# Antibody substitutions against an acidic site on a nucleoid-associated protein

This site poses a mixed chemical problem: a loop and a helix crowded with carboxylates lie beside leucine side chains and an exposed stretch of glycine backbone. A binder has to cover the nonpolar surface while compensating the polar groups for the water they lose. The target is nucleoid-associated protein SAMN05421810_10366 from Actinomycetes, and the binder is an antibody Fv.

Target sequence: MPDMQQILQQAQKMQEQLLAAQQELAETEVTGSAGGGLVTATVSGGLELKSLAIDPKVVDPEDTETLADLVVAAVRDATASAQKLTEEKLGPLAGGLGGGMPDLGGLGLPGQ

Starting design: VH: QVQLQESGPGLVKPSETLSLTCTVSGFDIGLSVLHWVRQAPGKGLEWLGVIIMGEVTYYNTPFTSRLTISVDTSKNQFSLKLSSVTAADTAVYYCARREGRALLHWGQGTLVTVSS VL: EIVLTQSPDFQSVTPKEKVTITCRASQSIDNKLHWYQQKPDQSPKLLIKHATTLVSGIPSRFSGSGSGTDFTLTINSLEAEDAATYYCQQSYARPKTFGQGTKLEIK

Backbone model:
Amino acid sequence: MPDMQQILQQAQKMQEQLLAAQQELAETEVTGSAGGGLVTATVSGGLELKSLAIDPKVVDPEDTETLADLVVAAVRDATASAQKLTEEKLGPLAGGLGGGMPDLGGLGLPGQ
Amino acid sequence: QVQLQESGPGLVKPSETLSLTCTVSGFDIGLSVLHWVRQAPGKGLEWLGVIIMGEVTYYNTPFTSRLTISVDTSKNQFSLKLSSVTAADTAVYYCARREGRALLHWGQGTLVTVSS
Amino acid sequence: EIVLTQSPDFQSVTPKEKVTITCRASQSIDNKLHWYQQKPDQSPKLLIKHATTLVSGIPSRFSGSGSGTDFTLTINSLEAEDAATYYCQQSYARPKTFGQGTKLEIK
């Protein structure tokens, strides 16, 4: 049946597109910041924290609380941006796979 | 020299929003840790909250639903808004700048009375 | 919430005497305890930071000691201008809290 082979080829092609998008997300870096750029966090599309840039102006041995709060805020901002990117990249493909797919965060992209 | 000065209406009606502004000079407001503290007449000092580097805020637990602290760097001002006030909110309100972990610089304070 | 309890609440003192005010924390706060002086109709003024460090411009008759839960502010040879209310304040954890105050009056 030609229709059966065409269906299987299309399903395989869609799977390859999804895996390629997931790979691209894991290699993409997204930044977030706090304190007007005093702390900048870089995360991957897979939500792995890659780096922190900390301005010396917020480094005070007498006040580690301020630095910790800014780091948390910057990472939170970067994570939100990466989640938005994931939705933009995978949303169309998940819709193409049946429209009933679970939340893209449920695919285990961060940490797989 | 570092200066802080509170301003706002001295009288606010119950259930309305108390709005105060602290005008600052002698330091970069966006690189500062700035607090609001109040003192009811004849009472001790009560910490209200903090804004860190013009952006990150923490509020004392009783005030989390009513209090907003914000910064306007272009005006060298940070502000306090306290909604749904009652007579219990009558106090002198101070703005203060943290240096290290201590409140080194204080404004003069402004009395706000909550009354009909 | 960390409760700071000062003692005494009030003390009437004679000039040139040594005055001791205590602050007790409900849990260990390391050295994250600060002392403020407040004169009538004035804003608080930082005297001592981190339990023991005298702030620049504060007279050397003021000193602080202690760590953990028990802290002391000492005024060596009291001056008439030291009549004020004194507060301890912890910066160990949010919410930041103050002691109830100790009022010193001159006899």

Every structure and binding outcome here comes from a computed prediction, and none is measured. Binder residues carry the prefix H: (heavy chain) or L: (light chain), while target residues have no prefix. Numbering is sequential along each chain and follows no antibody scheme.

## Step 1: H:I29->S and L:K96->R

H:I29 in CDR-H1 has no lasting contact with the target, and L:K96 in CDR-L3 forms a salt bridge with E65. Introduced into the starting design, H:I29->S and L:K96->R give a predicted affinity that is roughly conserved.

H:S29 also stays out of contact, and L:R96 keeps the bridge, so either cation seems able to serve E65. The start remains the running best.

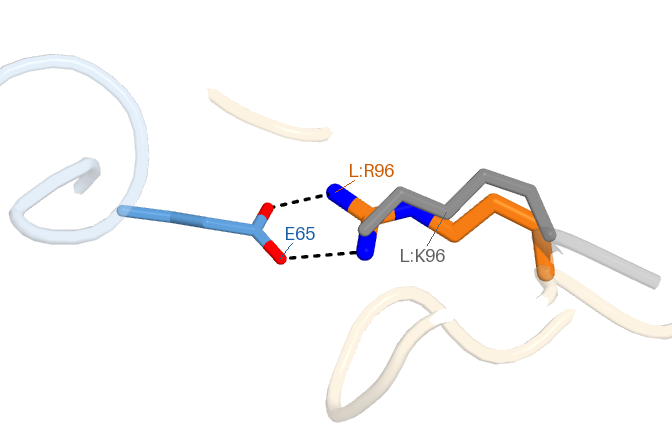
L:K96->R beside target E65, with the old side chain in gray, the new one in orange and the target in blue. Each close-up shows one of several predicted models, with close polar atoms joined by dashes; the discussion ignores those that don't recur across predictions.

## Step 2: H:Y58->N

H:Y58 in CDR-H2 lies against the helix residue D69 and hydrogen-bonds to it. The H:Y58->N variant, set against the running best, is predicted to be a weaker binder.

The complex cannot be modelled reliably, so its contacts are unknown. Asparagine may be too short to cover D69 as the ring does. The substitution is dropped.

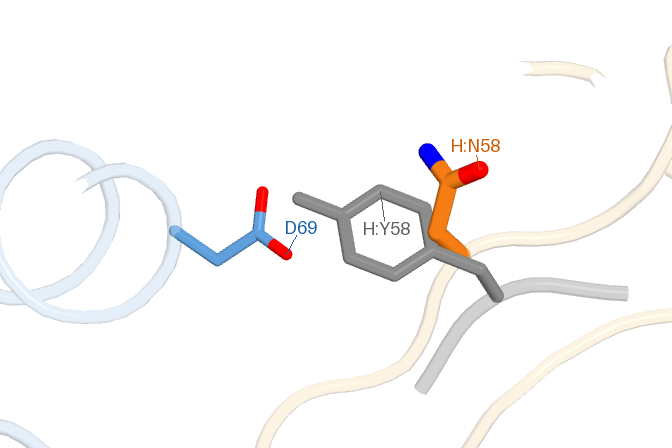
H:Y58->N beside target D69.

## Step 3: H:R98->K

H:R98 in CDR-H3 forms salt bridges with D63 and E65 and a hydrogen bond with T66. The modelled interaction between the target and the H:R98->K variant benefits greatly.

Lysine has the same partners, so the contacts alone do not explain the gain. Its compact ammonium group may fit between the carboxylates better than a broad, flat guanidinium. This variant becomes the running best.

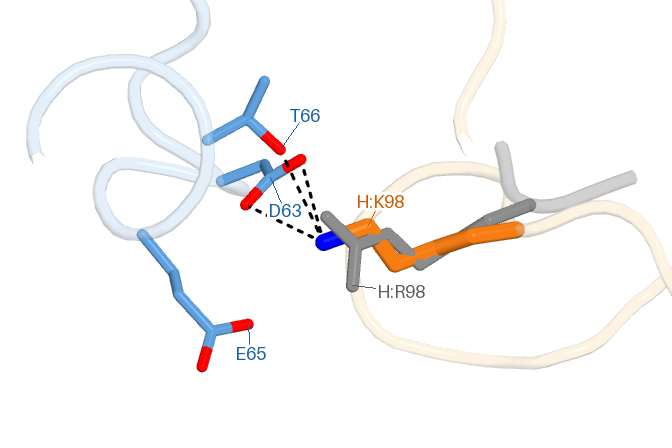
H:R98->K with target D63, E65 and T66.

## Step 4: H:Y58->F and H:R101->S

In the running best, H:Y58 rests on D69 without its earlier hydrogen bond, and H:R101 in CDR-H3 only grazes E62 through E65. Introduced together, H:Y58->F and H:R101->S give an improved predicted affinity.

H:F58 still covers D69, and the backbone of H:S101 hydrogen-bonds to that of E62. E62 also gains a salt bridge with the framework residue L:K49 and contact with L:H50 in CDR-L2. The tyrosine hydroxyl looks dispensable, and serine may let the acidic loop settle closer, but neither effect is isolated. Both substitutions are carried into the new running best.

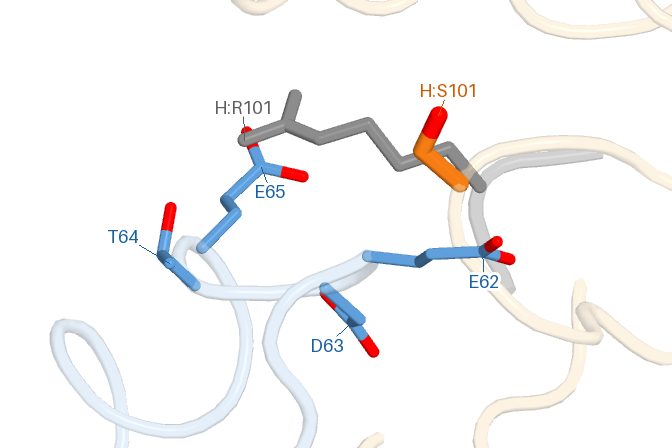
H:R101->S with target E62, D63, T64 and E65.

## Step 5: H:M53->G and H:K98->R

H:M53 in CDR-H2 sits against target leucines L38 and L70, while H:K98 holds D63, E65 and T66. Set against the running best, the variant with H:M53->G and H:K98->R is computed to be a far weaker binder.

No trustworthy bound arrangement emerges. The pair removes a hydrophobic side chain and reverses step 3, and either change could contribute. Neither is kept.

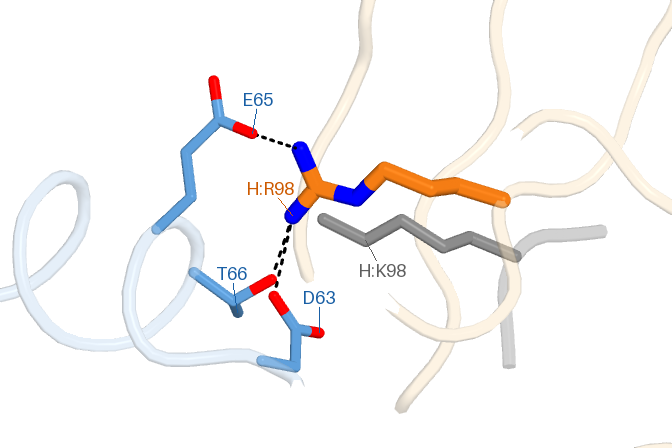
H:K98->R with target D63, E65 and T66.

## Step 6: H:G100->R

H:G100 in CDR-H3 only brushes D60, E62 and D63. The predicted interaction between the target and the H:G100->R variant suffers.

Arginine does form salt bridges with D60 and E62, and H:V56 reaches A73. However, E62 loses its backbone bond to H:S101 and its bridge to L:K49, and H:L31 leaves K57. The added side chain seems to displace an arrangement worth more than the new ion pairs. Glycine stays.

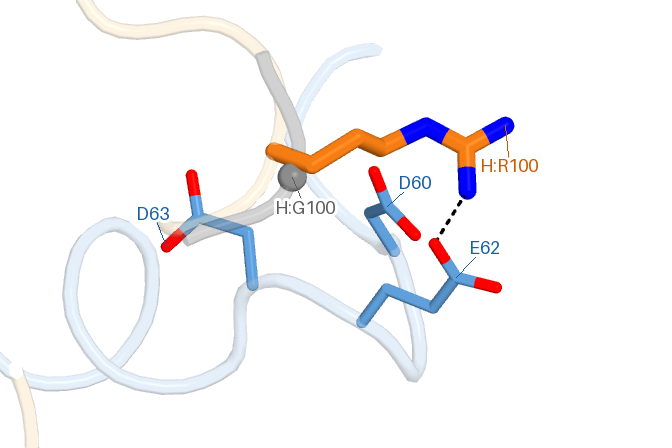
H:G100->R with target D60, E62 and D63.

## Step 7: L:K96->H

L:K96 pairs its charge with E65. Introduced into the binder, L:K96->H gives a computed affinity that is compromised.

Histidine offers E65 a hydrogen bond in place of the salt bridge, and H:L31 loses contact with K57. Since histidine is mostly neutral and arginine is tolerated in step 1, positive charge appears to matter here. Lysine is retained.

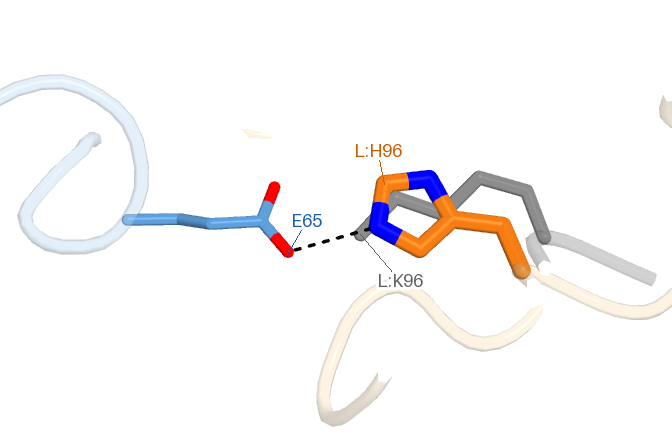
L:K96->H beside target E65.

## Step 8: H:K98->R

H:K98 bridges D63 and E65 and hydrogen-bonds to T66. The H:K98->R variant, set against the running best, is expected to be a much weaker binder.

Arginine again keeps all these partners, leaving shape or geometry as the likely difference. The result mirrors step 3 and shows that this substitution alone could account for the large loss in step 5. The running best is unchanged.

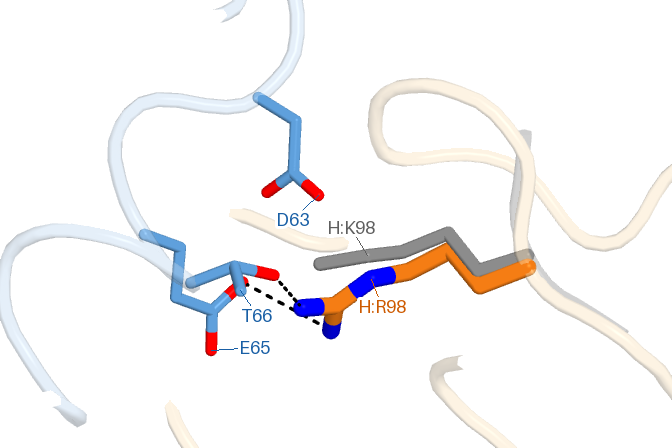
H:K98->R among target D63, E65 and T66.

## Step 9: H:S101->K

H:S101 meets E62 backbone to backbone. The interaction between the target and the H:S101->K variant is predicted to suffer.

Lysine forms a salt bridge with E65, but the backbone bond disappears, and both L:K49 and L:H50 lose E62. E65 already has cationic partners, so another probably adds too little to repay the loss. This fits a role for the small residue in step 4, and serine stays.

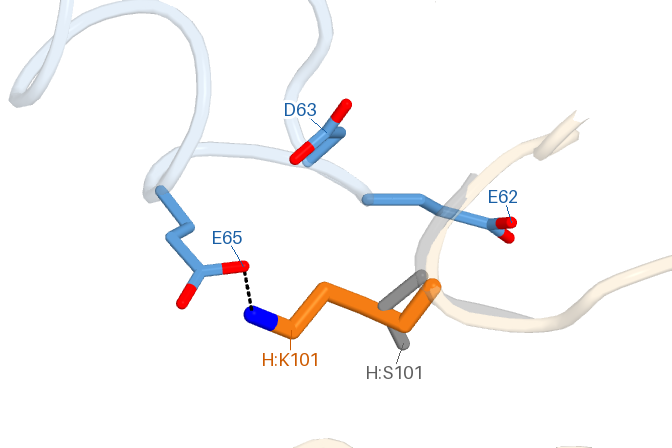
H:S101->K with target E62, D63 and E65.

## Step 10: H:G100->N and L:K96->Y

H:G100 lies at the fringe of D60, E62 and D63, and L:K96 bridges to E65. Together, H:G100->N and L:K96->Y give a reduced modelled affinity.

H:N100 hydrogen-bonds to D60 and E62, while L:Y96 hardly reaches E65. H:S101 trades its backbone pairing for other hydrogen bonds to E62 and E65, and both H:K98 and L:R94 lose their bridges to E65. Leaving that carboxylate without its countercharges is a plausible cost, though the share of each substitution is unknown. Both are dropped.

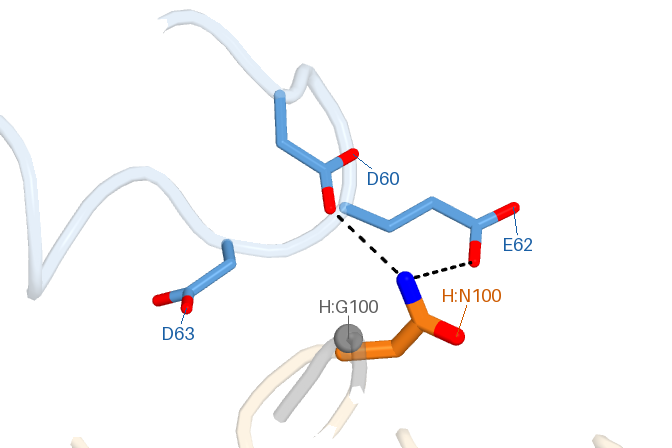
H:G100->N with target D60, E62 and D63.

## Step 11: L:R94->H

L:R94 in CDR-L3 forms salt bridges with E65 and D69, a helical turn apart. Compared with the running best, the L:R94->H variant is a weaker binder in the prediction.

Histidine touches and hydrogen-bonds to D69 but misses E65. L:K96 also loses E65, and H:L31 leaves K57. New hydrogen bonds from H:S101 and contact between H:V56 and A73 do not make up the difference. Spanning both acids probably takes a long cation, and arginine is kept.

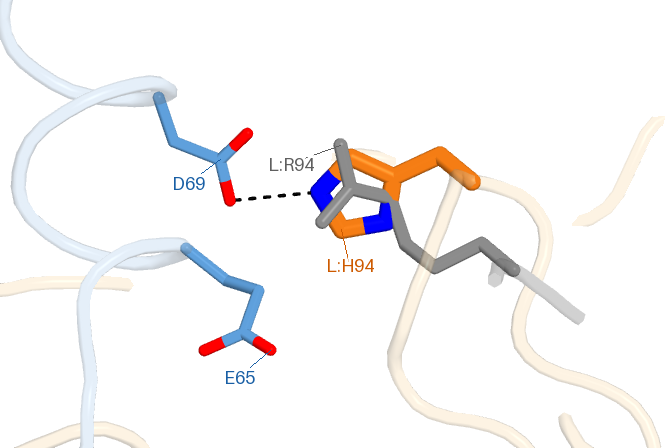
L:R94->H with target E65 and D69.

## Step 12: H:V33->L and H:F58->I

H:V33 in CDR-H1 rests against T66, and H:F58 against D69. With H:V33->L and H:F58->I, the computed interaction with the target suffers badly.

Both new residues keep those partners, and some packing is gained elsewhere, but H:K98 loses E65 and T66, and H:L31 loses K57. The larger leucine may crowd H:K98 near T66, or branched isoleucine may seat the helix differently from a flat ring. This step cannot separate the two, and neither is carried forward.

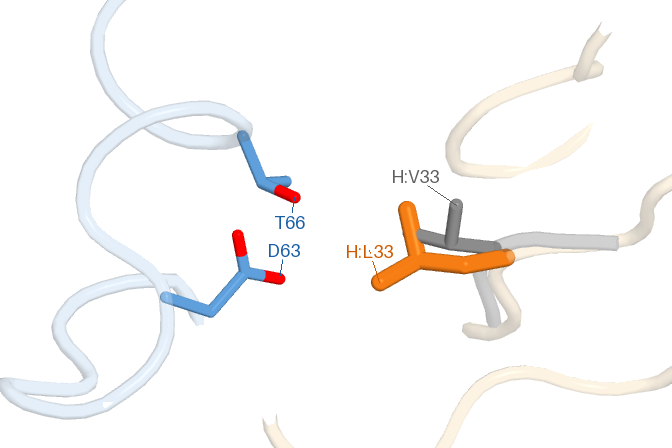
H:V33->L with target D63 and T66.

## Step 13: H:E55->R and H:S101->Q

H:E55 in CDR-H2 touches A34 and hydrogen-bonds to the backbone of G35 and G36, while H:S101 pairs with the backbone of E62. Introduced into the binder, H:E55->R and H:S101->Q give a predicted affinity that is severely compromised.

H:R55 lies against the glycines without hydrogen bonding, probably because it cannot accept from backbone amides as a carboxylate can. H:Q101 only skims the acidic loop, and L:H50 loses E62, although H:V56 gains A73. Either lost backbone anchor could matter, and the pair is discarded.

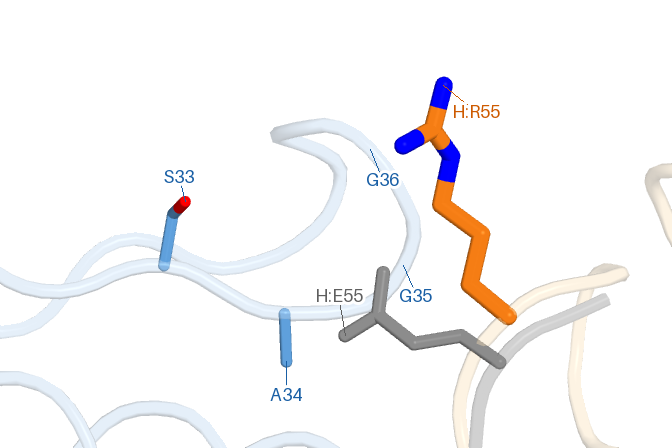
H:E55->R with target S33, A34, G35 and G36.

## Step 14: H:M53->G and H:F58->H

H:M53 covers target L38 and L70, and H:F58 covers D69. The variant carrying H:M53->G and H:F58->H is modelled as a far weaker binder than the running best.

Glycine leaves the leucines and makes only marginal contact with G35 and G36, while histidine stays on D69. E62 loses its bonds to H:S101 and L:K49. Lost hydrophobic burial is a likely cause, but a cost from histidine cannot be excluded. The running best stands.

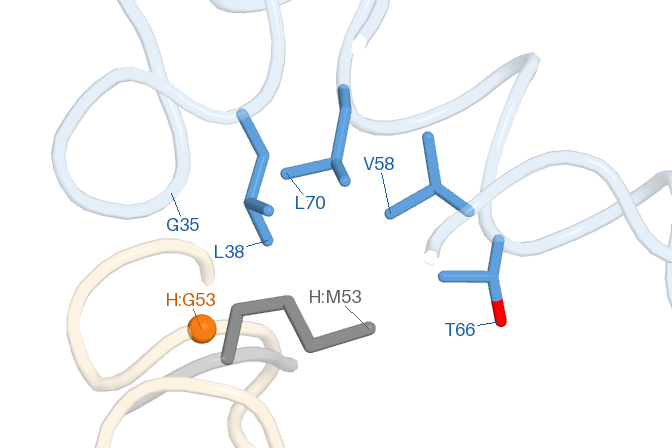
H:M53->G with target G35, L38, V58, T66 and L70.

## Step 15: H:F58->R and H:K98->R

H:F58 lies on D69, and H:K98 engages D63, E65 and T66. The predicted interaction between the target and the variant with H:F58->R and H:K98->R suffers.

H:R58 forms a salt bridge with D69 but approaches the like charge of target R76. H:R98 keeps the lysine's partners, while H:L31 loses K57 and L:K49 loses E62. The decline is milder than with H:K98->R alone, so H:R58 may partly compensate. Neither substitution is kept.

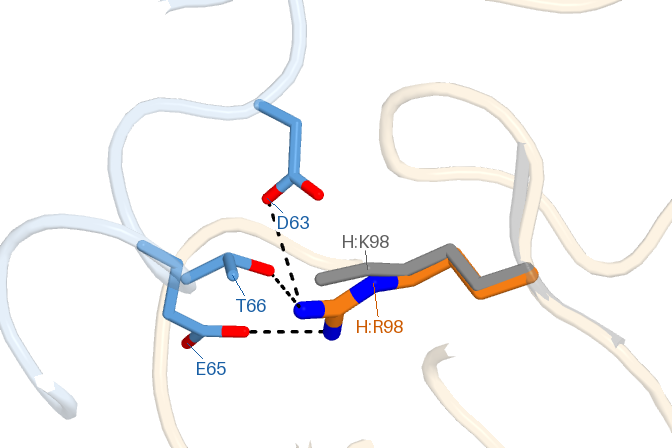
H:K98->R facing target D63, E65 and T66.

## The final design: H:Y58->F, H:R98->K and H:R101->S

The step 4 variant ranks highest in the series. It is predicted to bind far better than the start, and its interface is modelled with moderate confidence.

Final design: VH: QVQLQESGPGLVKPSETLSLTCTVSGFDIGLSVLHWVRQAPGKGLEWLGVIIMGEVTFYNTPFTSRLTISVDTSKNQFSLKLSSVTAADTAVYYCARKEGSALLHWGQGTLVTVSS VL: EIVLTQSPDFQSVTPKEKVTITCRASQSIDNKLHWYQQKPDQSPKLLIKHATTLVSGIPSRFSGSGSGTDFTLTINSLEAEDAATYYCQQSYARPKTFGQGTKLEIK

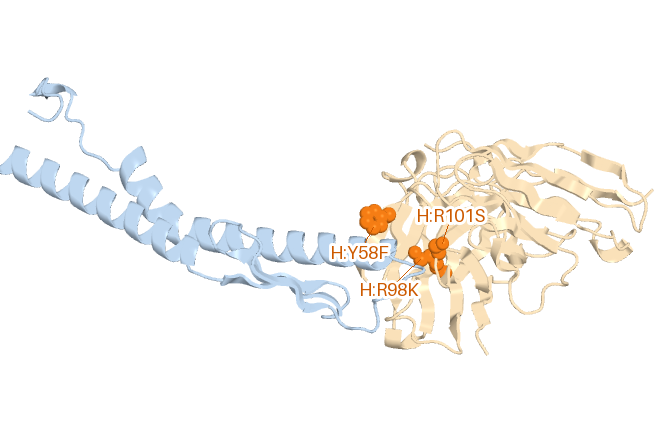
The whole final complex, with the target in pale blue, the binder in pale orange and the side chains that differ from the start as orange spheres.

## What this target wants from a binder

The predictions favor precisely placed cations. The clearest preference is for lysine over arginine at H:98, against D63, E65 and T66. L:R94 spans E65 and D69, and L:96 appears to serve E65 as either lysine or arginine. Histidine is disfavored at both light-chain positions.

Beside the acidic loop, they favor the small residues H:G100 and H:S101, which seem to leave room for E62 to meet the CDR-H3 backbone, L:K49 and L:H50. Long cations here lower predicted affinity even when they form new salt bridges.

The remaining preferences rest mostly on paired substitutions and are less certain: hydrophobic H:M53 on target L38 and L70, the acceptor H:E55 at the G35 and G36 backbone, and compact H:V33 against T66. H:F58 suits D69, though arginine there remains an open option. The predictions argue against shortening H:58 to asparagine, uncovering the leucines, or giving up backbone hydrogen bonds for extra positive charge.